Editing an antibody Fv against a nuclear transport factor 2 family protein

The target is a nuclear transport factor 2 family protein from Gammaproteobacteria, possibly a single domain of it: MNDSKKLEHFLHVQVEHWNKGDKEGFLGCYRDIAENGLDIEYVGYPKADPWVTLNAMWDQEREKIRIDILAAIVSGNEAACHHRNNRTTGEPATHTIELYKFENGHLSARYFIGR

The starting antibody Fv was: VH: QVQLQQSGADLVRPGASVKLSCTASGFIMFLYSIHWVKQRPEQGLEWIGRIDELYGDIKYAPKFQDKATLTADTSSNTAYLQLSSLTSEDTAVYYCGRATTGASWGQGTTLTVSS VL: DIVMTQSQKLMSTSVGDRVSITCKASQIVRHFVAWYQQKPGQSPKPLIYLASRRQTGVPDRFTGSGSGTDFTLTINNVQSDDLADYFCLQDFSSPYTFGAGTKLELK

Predicted complex (target, then binder):
């Protein structure tokens, strides 16, 4: 599977595991694609350890958010995704734009959080 | 080890303002929602509000909407509770906390408002 | 605002007993309920989150149950160290609200 197909697969499978409530599957998607490293950045904030970030994301938000992928566009080794984060508490949805770059087993993700 | 260290006890006059601090260690604060709670001996526990820096999301309980201001400083890993126009009703112990998985609360700050 | 009612203000028990502390929400809160323990002069200690999940380090004799509006904290084989105030909290809908507490004491 070439990098573009691996990236496209990852983008959908990670959301499937999130929505199912499968923490090990969710983390596993990142382990599987990012064999040579993982970077995760919330734009405007310092980069943190990516596994600390993913665990915090799960622990804080998983029970409160169901994700719809509104758009996912893959071009070569890069992708842009638009997620709608539906609130299980009935509050208005939030939106994120996620930019991905995948090269030589290294995944970089940058998240833009809508206010 | 996850810890929240709160500022020391304070004695203030009615009509003044005070800013209480809550410094996190052992975790990256901007990845989590930080909550503030007021406790009076005869009144129990009252949720003041929460701050979620990533989402720019600050919520206040209605009775604290005009009393409390929540802020945070990512560079110092510190959250703040400012209380304005102090009265004797503001005499209480104030706690900051991280909720849900891995919940942890600070030791509390005793605020005394006295003429 | 969602009112969390702990109908028992004070419960007397003996070491080794099973105790059930109840909490009723005025509206459906699904499973978004937490339980806290507090001893005099101390900050609240988290015990249970999401109605039934134990925080790390909490003994398995503490169990939480319920969904919707009716929630229970059960303490099996009560120890002297378990004598404290116990509070429920809903974090489903803002403003988040606490019960008034249940004090557990020895007979």
């Amino acid at each position: 599977m070439n990098d573009s197909k691996k990236l496209e697969h990852f983008l959908h499978v990670q959301v499937e595991h999130w929505n199912k409530g499968d923490k090990e599957g969710f983390l596993g998607c990142y382990r599987d694609i990012a064999e040579n490293g993982l970077d995760i950045e919330y734009v405007g904030y310092p980069k943190a350890d990516p596994w600390v970030t993913l665990n915090a994301m799960w622990d804080q938000e998983r029970e409160k958010i169901r994700i719809d992928i509104l758009a996912a566009i893959v071009s070569g080794n890069e992708a842009a995704c638009h997620h709608r984060n539906n609130r299980t508490t009935g509050e208005p949805a939030t939106h994120t734009i996620e930019l991905y770059k995948f090269e030589n087993g290294h995944l970089s993700a940058r998240y833009f959080i809508g206010r | 080890q996850v810890q929240l260290q709160q500022s020391g006890a304070d004695l203030v006059r009615p009509g003044a303002s005070v800013k209480l601090s809550c410094t996190a260690s052992g975790f990256i604060m901007f990845l989590y929602s930080i909550h503030w709670v007021k406790q009076r001996p005869e009144q129990g526990l009252e949720w003041i509000g929460r701050i979620d820096e990533l989402y720019g999301d600050i919520k206040y309980a209605p009775k604290f909407q005009d009393k409390a201001t929540l802020t945070a400083d990512t560079s110092s890993n510190t959250a703040y509770l400012q209380l304005s126009s102090l009265t004797s009703e503001d005499t209480a112990v104030y706690y900051c906390g991280r909720a849900t998985t891995g919940a942890s609360w600070g030791q509390g700050t005793t605020l005394t408002v006295s003429s | 605002d969602i009112v969390m009612t702990q109908s028992q203000k004070l419960m007397s028990t003996s070491v080794g007993d099973r105790v059930s502390i109840t909490c009723k929400a005025s509206q459906i809160v699904r499973h978004f309920v937490a339980w806290y323990q507090q001893k005099p002069g101390q900050s609240p200690k988290p015990l249970i989150y999401l109605a039934s999940r134990r925080q790390t380090g909490v003994p398995d004799r503490f169990t939480g149950s319920g969904s919707g509006t009716d929630f229970t904290l059960t303490i099996n084989n009560v120890q002297s160290d378990d004598l404290a105030d116990y509070f429920c909290l809903q974090d489903f809908s803002s403003p988040y609200t606490f019960g008034a507490g249940t004090k557990l004491e020895l007979k």

The site spanned a helical stretch (Thr53, Ala56, Asp59, Gln60, Glu61), strand residues such as Tyr42 and Ile113, and loops carrying Tyr45, Pro46, Glu63, Lys64, Thr88 and Arg115. Heavy and light chain residues are prefixed H: and L:, target residues have no prefix, and numbering is sequential along each chain. All structures and outcomes here were computed, and none was measured in the lab. Each step was compared with the template, meaning the best design up to that point.

Step 1 put valine in place of H:Leu54, in CDR-H2, and the design ranked about the same. Leucine had packed against Tyr42 and Tyr45 and made a backbone hydrogen bond to Arg115. The shorter valine kept only Tyr42, apparently at little cost, and the template stayed as it was.

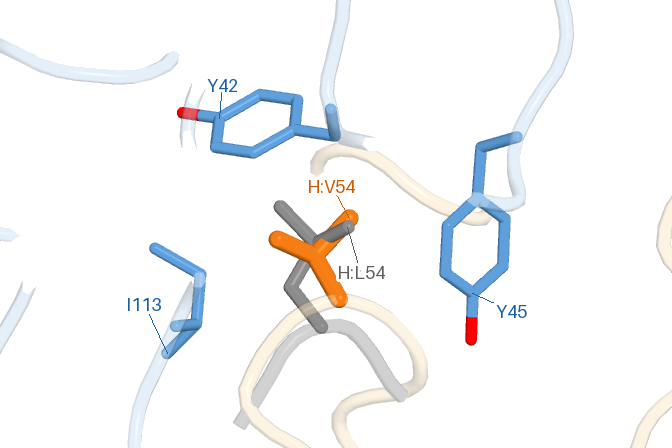
Valine in place of H:Leu54 near Tyr42, Tyr45 and Ile113, with the old side chain gray, the new one orange and target residues blue. These views use one predicted model apiece and draw its polar contacts as dashes; the discussion ignores those that don't recur across predictions.

Step 2, glutamine in place of H:Gly56, was predicted to strengthen binding. Both residues only grazed Arg115, so the contacts did not explain the gain, although a long polar side chain is a reasonable neighbor for arginine. This design became the template.

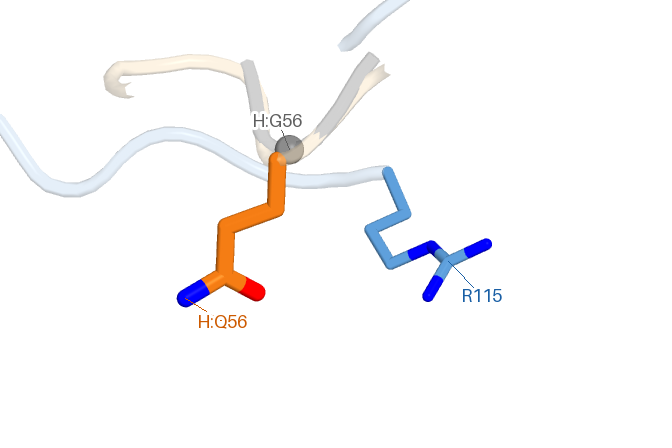
Glutamine in place of H:Gly56, with Arg115.

Step 3 combined arginine in place of H:Leu31, phenylalanine in place of H:Tyr32, histidine in place of H:Tyr55 and serine in place of H:Thr100. It ranked far lower and gave no reliable binding pose. In the template, H:Leu31 lay against Tyr42, Thr53 and Ala56, H:Tyr32 against Ala56 and Gln60, and H:Tyr55 against Ile113. A charge on the uncharged patch under H:Leu31 was a plausible problem, but no edit could be singled out, and all were discarded.

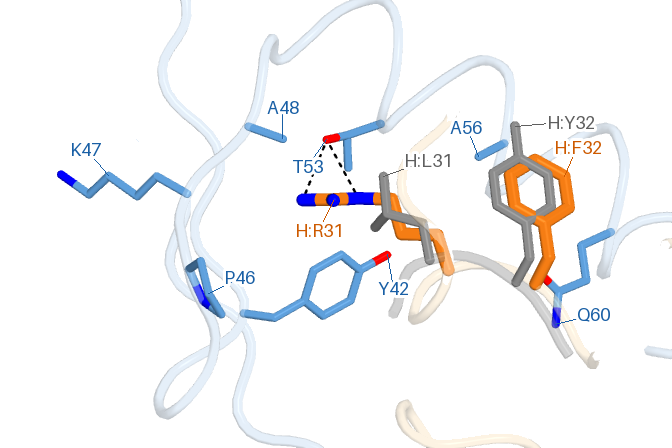
Arginine in place of H:Leu31 and phenylalanine in place of H:Tyr32, with Tyr42, Thr53, Ala56 and Gln60.

With isoleucine in place of H:Leu54 and arginine in place of H:Tyr55, the modelled interface improved in step 4. Isoleucine preserved the packing on Tyr42 and Tyr45. Arginine still lay against Ile113, as tyrosine had, and also reached Glu61 to form a salt bridge. Its long aliphatic stem and charged tip probably suited this mixed surface, though the edits were not tested separately. Both were carried forward.

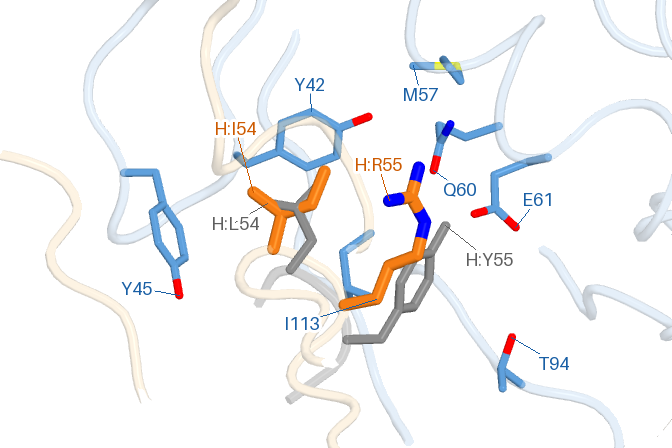
Isoleucine in place of H:Leu54 and arginine in place of H:Tyr55, with Tyr42, Tyr45, Glu61 and Ile113.

Step 5 tried alanine in place of H:Ser33 and valine in place of H:Arg55, and was predicted to bind much more weakly. Position 33 kept its hydrogen bond to Gln60, which came from the backbone. Valine touched Ile113 but lost Glu61, and H:Ile54 came off Tyr45. New salt bridges from H:Arg50 to Glu91 and H:Asp57 to Arg115 evidently did not compensate, and the edits were dropped.

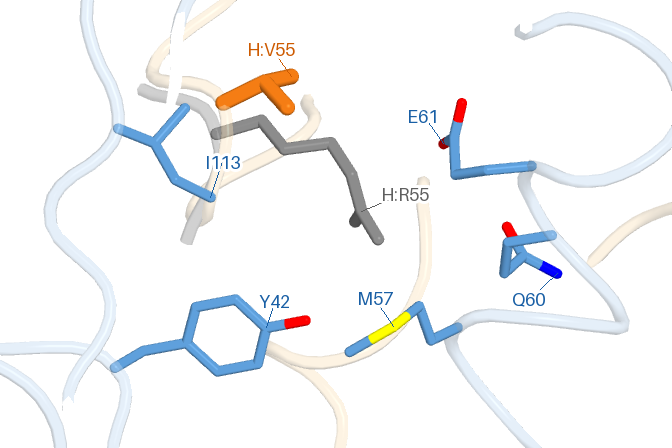
Valine in place of H:Arg55, with Tyr42, Glu61 and Ile113.

Step 6 paired valine in place of H:Arg55 with histidine in place of L:Phe32, and ranked far below the template. Histidine retained the packing on Glu63 but not on Thr89. Once more the Glu61 salt bridge vanished and H:Ile54 left Tyr45. The repeated pattern pointed to the loss of arginine as the likely cause, without isolating it. Neither edit was kept.

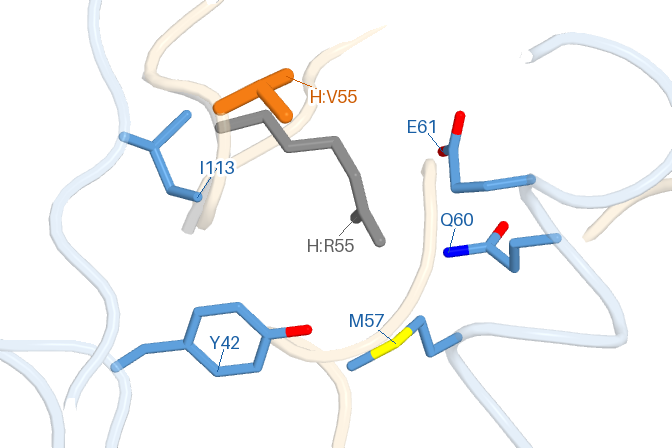
Valine in place of H:Arg55, with Gln60, Glu61 and Ile113.

In step 7 the edits were glycine in place of H:Tyr32, glutamate in place of H:Ser33, aspartate in place of H:Gln56 and isoleucine in place of H:Thr100. The modelled interface deteriorated sharply, and the Fv could not be placed with confidence. Glycine removed the ring that had covered Ala56 and Gln60, while glutamate brought negative charge toward an already acidic helix. H:Gln56, by now bonded to Arg115 through backbone, changed too, so the cause remained uncertain. The template stood.

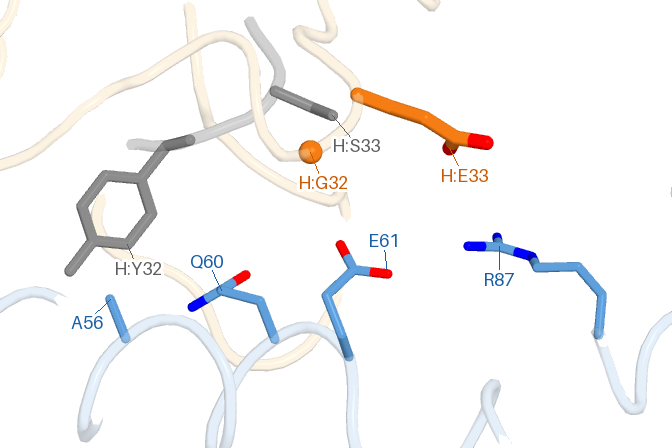
Glycine in place of H:Tyr32 and glutamate in place of H:Ser33, with Ala56, Gln60 and Glu61.

Step 8 brought glycine in place of H:Phe30, arginine in place of H:Lys59, isoleucine in place of H:Thr100 and leucine in place of L:Phe32. The result was expected to be a much weaker binder. Phenylalanine at H:30 had packed on Tyr45 and Pro46, whereas glycine hardly reached Tyr45. The pose shifted, H:Leu31 left Thr53 and Ala56, and H:Ser33 lost its bond to Gln60, perhaps because an aromatic anchor was gone. H:Arg59 gained a salt bridge to Glu91, but L:Leu32 lost Thr89 and H:Ile100 made no lasting contact. The set was discarded.

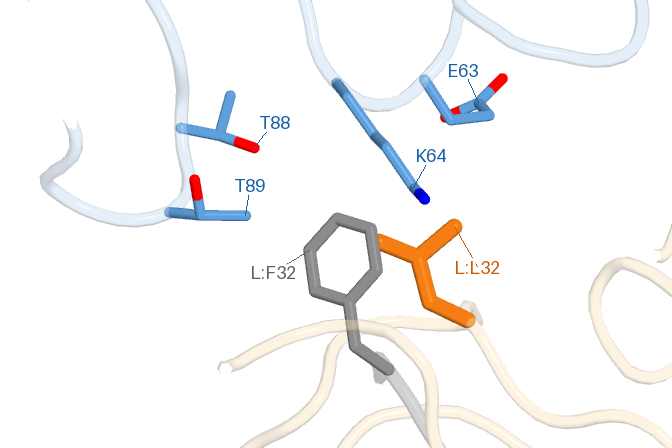
Leucine in place of L:Phe32, with Glu63, Lys64, Thr88 and Thr89.

Step 9 introduced tyrosine in place of H:Asp52, asparagine in place of H:Thr100, lysine in place of L:Arg53 and leucine in place of L:Ser93, and was predicted to bind more tightly. Aspartate had sat close to the like-charged Glu61, while tyrosine packed against it and made a hydrogen bond. In CDR-H3, asparagine turned a glancing contact into a hydrogen bond with the Asp59 backbone. L:Lys53 gave up a salt bridge to Glu63, and L:Leu93 just brushed Thr89. Elsewhere, H:Arg55 bonded to Thr96 and H:Lys59 paired with Glu91. Relief of charge repulsion may have helped, but the credit belonged to the group, all of which entered the template.

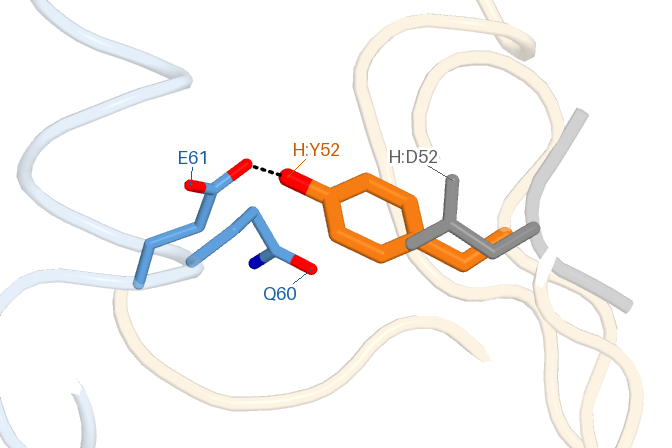
Tyrosine in place of H:Asp52, with Gln60 and Glu61.

Step 10 used histidine in place of H:Tyr52, glycine in place of H:Asp57, lysine in place of L:Arg30 and leucine in place of L:Tyr96. Predicted binding was essentially unchanged. Histidine kept the hydrogen bond to Glu61, lysine kept the one to the Thr88 backbone, and position H:57 stayed peripheral. Leucine lost the bond to Lys64, and H:Gln56 switched from Arg115 to Glu61. The conservative polar swaps seemed tolerable, but the template was retained.

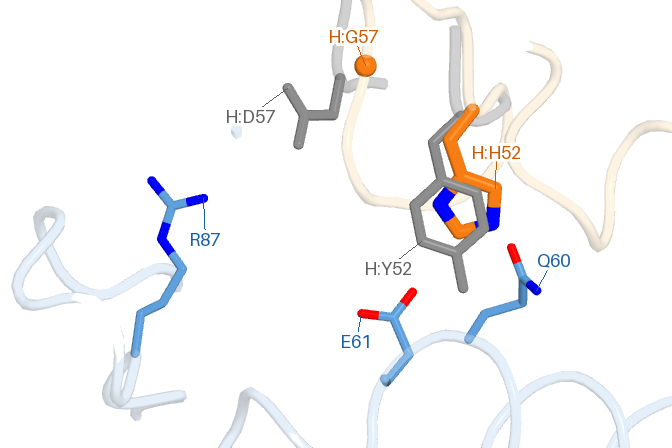
Histidine in place of H:Tyr52 and glycine in place of H:Asp57, with Gln60, Glu61 and Arg87.

Threonine in place of H:Leu31, leucine in place of H:Glu53, histidine in place of L:Leu50 and asparagine in place of L:Asp91 made up step 11, which ranked far lower. The last three kept their contacts with Tyr45, Glu63 and Lys64, respectively. Threonine, smaller and more polar than leucine, lost the packing on Tyr42, Thr53 and Ala56, making it the leading suspect. Nothing was carried forward.

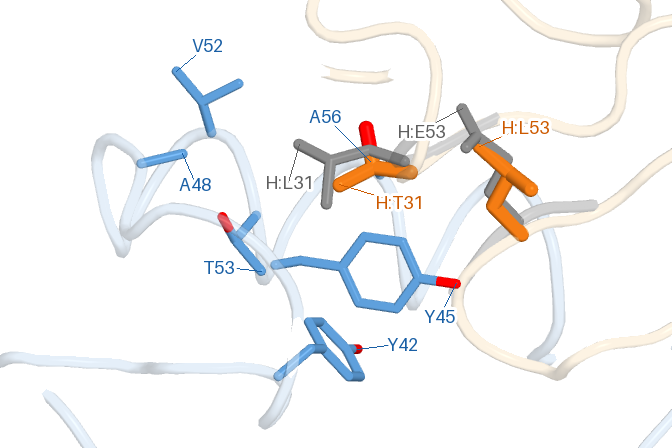
Threonine in place of H:Leu31 and leucine in place of H:Glu53, with Tyr42, Tyr45, Thr53 and Ala56.

Step 12, isoleucine in place of L:Phe32, left the ranking about level. The ring had rested on Glu63 and Lys64, and isoleucine held only Lys64. An aromatic residue therefore appeared unnecessary at this CDR-L1 position, though the template kept phenylalanine.

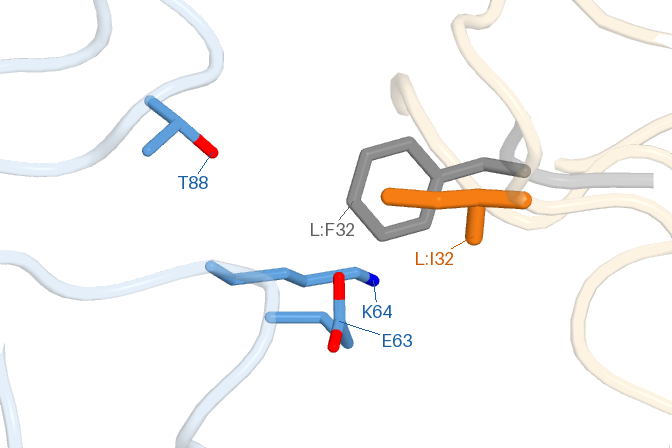
Isoleucine in place of L:Phe32, with Glu63, Lys64 and Thr88.

Step 13, tyrosine in place of L:Arg30, was predicted to weaken binding. Arginine had packed on Thr88 and hydrogen-bonded to its backbone, while tyrosine found no stable contact. Since lysine had preserved that bond, a long, flexible donor seemed to be what this loop needed. Arginine stayed.

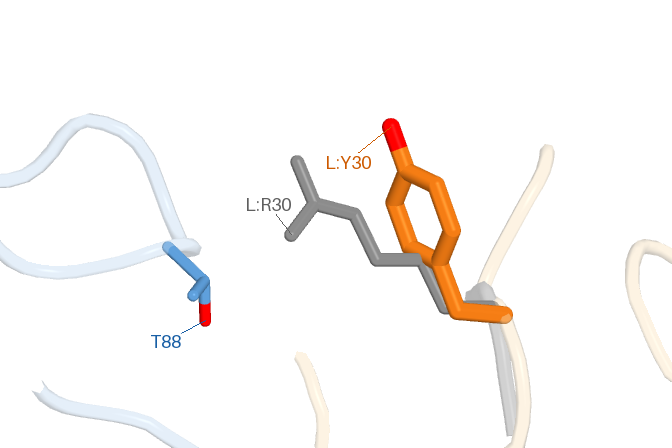
Tyrosine in place of L:Arg30, with Thr88.

Step 14 combined leucine in place of H:Tyr32, leucine in place of H:Glu53, arginine in place of H:Lys59 and isoleucine in place of L:Arg30. The modelled interface deteriorated greatly. Positions H:53 and H:59 held on to Tyr45 and Glu91. However, H:Leu32 scarcely reached Gln60, both it and H:Leu31 lost Ala56, and L:Ile30 could not bond to Thr88. Weaker contacts from both chains probably added up, and the edits were dropped.

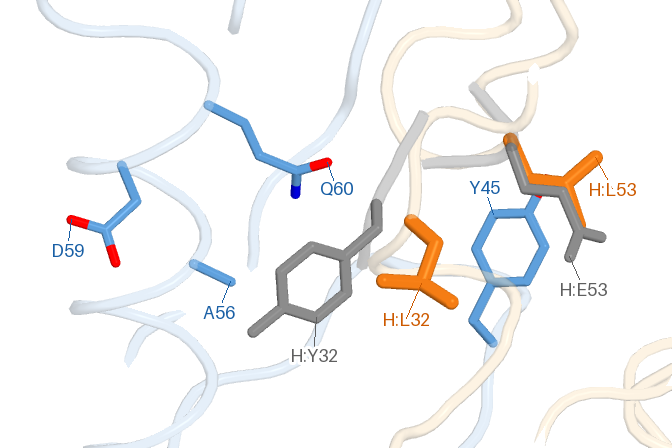
Leucine in place of both H:Tyr32 and H:Glu53, with Tyr45, Ala56 and Gln60.

For step 15, the edits were leucine in place of H:Tyr32, tyrosine in place of L:Phe32, phenylalanine in place of L:Asp91 and leucine in place of L:Phe92. This design was expected to be a far weaker binder. H:Leu32 again failed to cover Ala56 and Gln60, and L:Phe91 lost the backbone bond to Lys64. L:Tyr32 traded its packing for a hydrogen bond to Thr88, while L:Leu92 still met Thr89. H:Arg55 also left Thr96 and Ile113. The recurring loss at H:32 suggested that its ring mattered, and the template was unchanged.

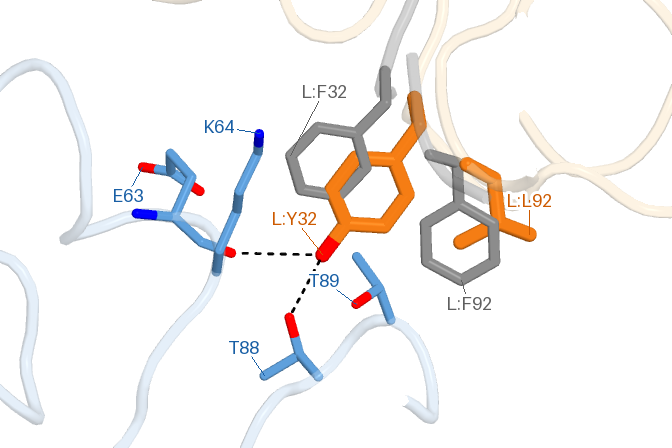
Tyrosine in place of L:Phe32 and leucine in place of L:Phe92, with Glu63, Lys64, Thr88 and Thr89.

Step 16 placed asparagine in place of H:Leu31, threonine in place of H:Ser33, methionine in place of H:Gln56 and glycine in place of L:Leu93. It ranked far lower. Asparagine kept Ala56 but lost Tyr42 and Thr53, and methionine gave up the hydrogen bond to Arg115. Threonine preserved the backbone bond to Gln60, and glycine removed only a marginal touch. The result fitted a preference for hydrophobic bulk at H:31, though other edits again accompanied the change. None was adopted.

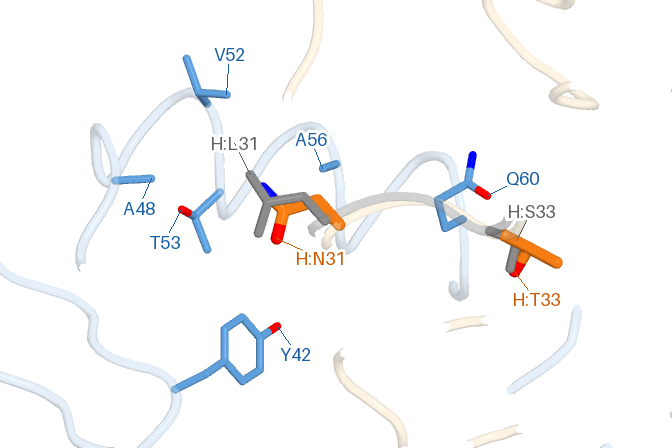
Asparagine in place of H:Leu31 and threonine in place of H:Ser33, with Tyr42, Thr53, Ala56 and Gln60.

With leucine in place of H:Tyr52, step 17 was predicted to bind more weakly. The hydrogen bond and packing with Glu61 both disappeared, despite a new salt bridge from H:Asp57 to Arg87. Taken with the histidine variant, this suggested that the position benefits from a hydrogen bond donor, beyond simply lacking negative charge. Tyrosine was retained.

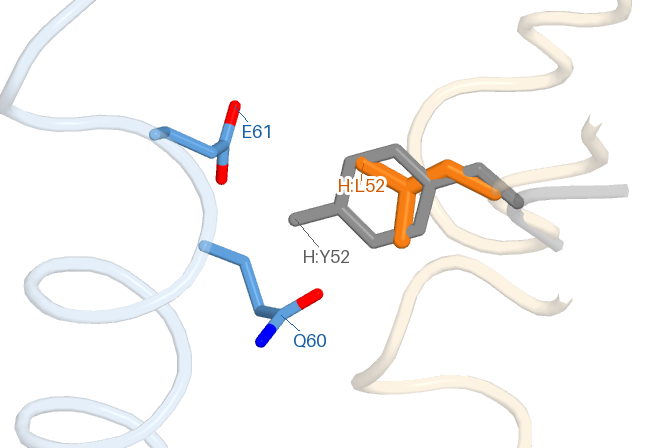
Leucine in place of H:Tyr52, with Gln60 and Glu61.

Step 18, phenylalanine in place of H:Ala99, made no real difference to the ranking. Both residues only skimmed the helix around Gln60. H:Asn100 and H:Thr101 lost their hydrogen bonds to Asp59, with H:Thr101 packing there instead, so those bonds appeared replaceable. The edit was not kept.

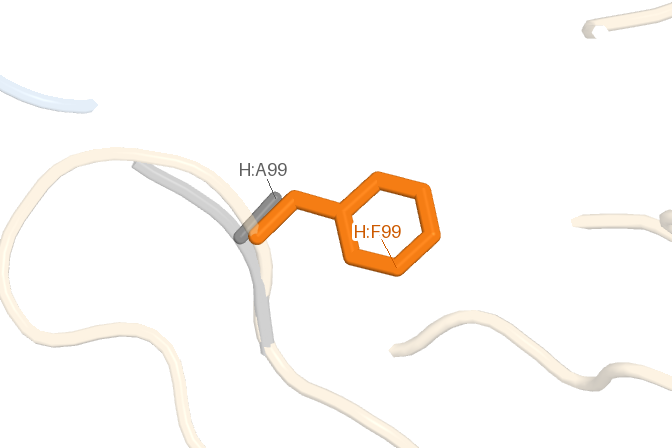
Phenylalanine in place of H:Ala99, with no target residue close enough to be drawn.

The best design overall came from step 9. It carried H:Tyr52, H:Ile54, H:Arg55, H:Gln56, H:Asn100, L:Lys53 and L:Leu93, ranked far above the start, and had a confidently predicted interface.

Its sequence was: VH: QVQLQQSGADLVRPGASVKLSCTASGFIMFLYSIHWVKQRPEQGLEWIGRIYEIRQDIKYAPKFQDKATLTADTSSNTAYLQLSSLTSEDTAVYYCGRANTGASWGQGTTLTVSS VL: DIVMTQSQKLMSTSVGDRVSITCKASQIVRHFVAWYQQKPGQSPKPLIYLASKRQTGVPDRFTGSGSGTDFTLTINNVQSDDLADYFCLQDFLSPYTFGAGTKLELK

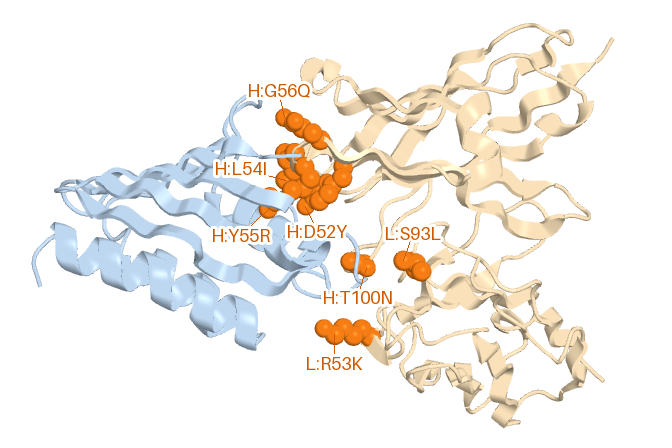
The whole final complex, with the target pale blue, the binder pale orange and side chains that differ from the start as orange spheres.

The predictions favor a binder that covers Tyr42, Tyr45, Pro46, Thr53 and Ala56 with hydrophobic side chains: an aromatic at H:30, leucine at H:31, tyrosine at H:32 and a branched aliphatic at H:54. The evidence for the CDR-H1 positions came only from combined edits. Around Glu61 they favor a donor such as tyrosine or histidine at H:52, and arginine at H:55, which can also lie along Ile113. Glutamine is favored at H:56 beside Arg115, as is a long basic residue at L:30 for the Thr88 backbone. Positions L:32 and H:99 look more forgiving.

The predictions argue against small or polar replacements in the CDR-H1 packing, acidic side chains near Glu61, and losing the donors at H:52, H:55 or L:30. Extra salt bridges elsewhere did not rescue modelled binding when these contacts were lost.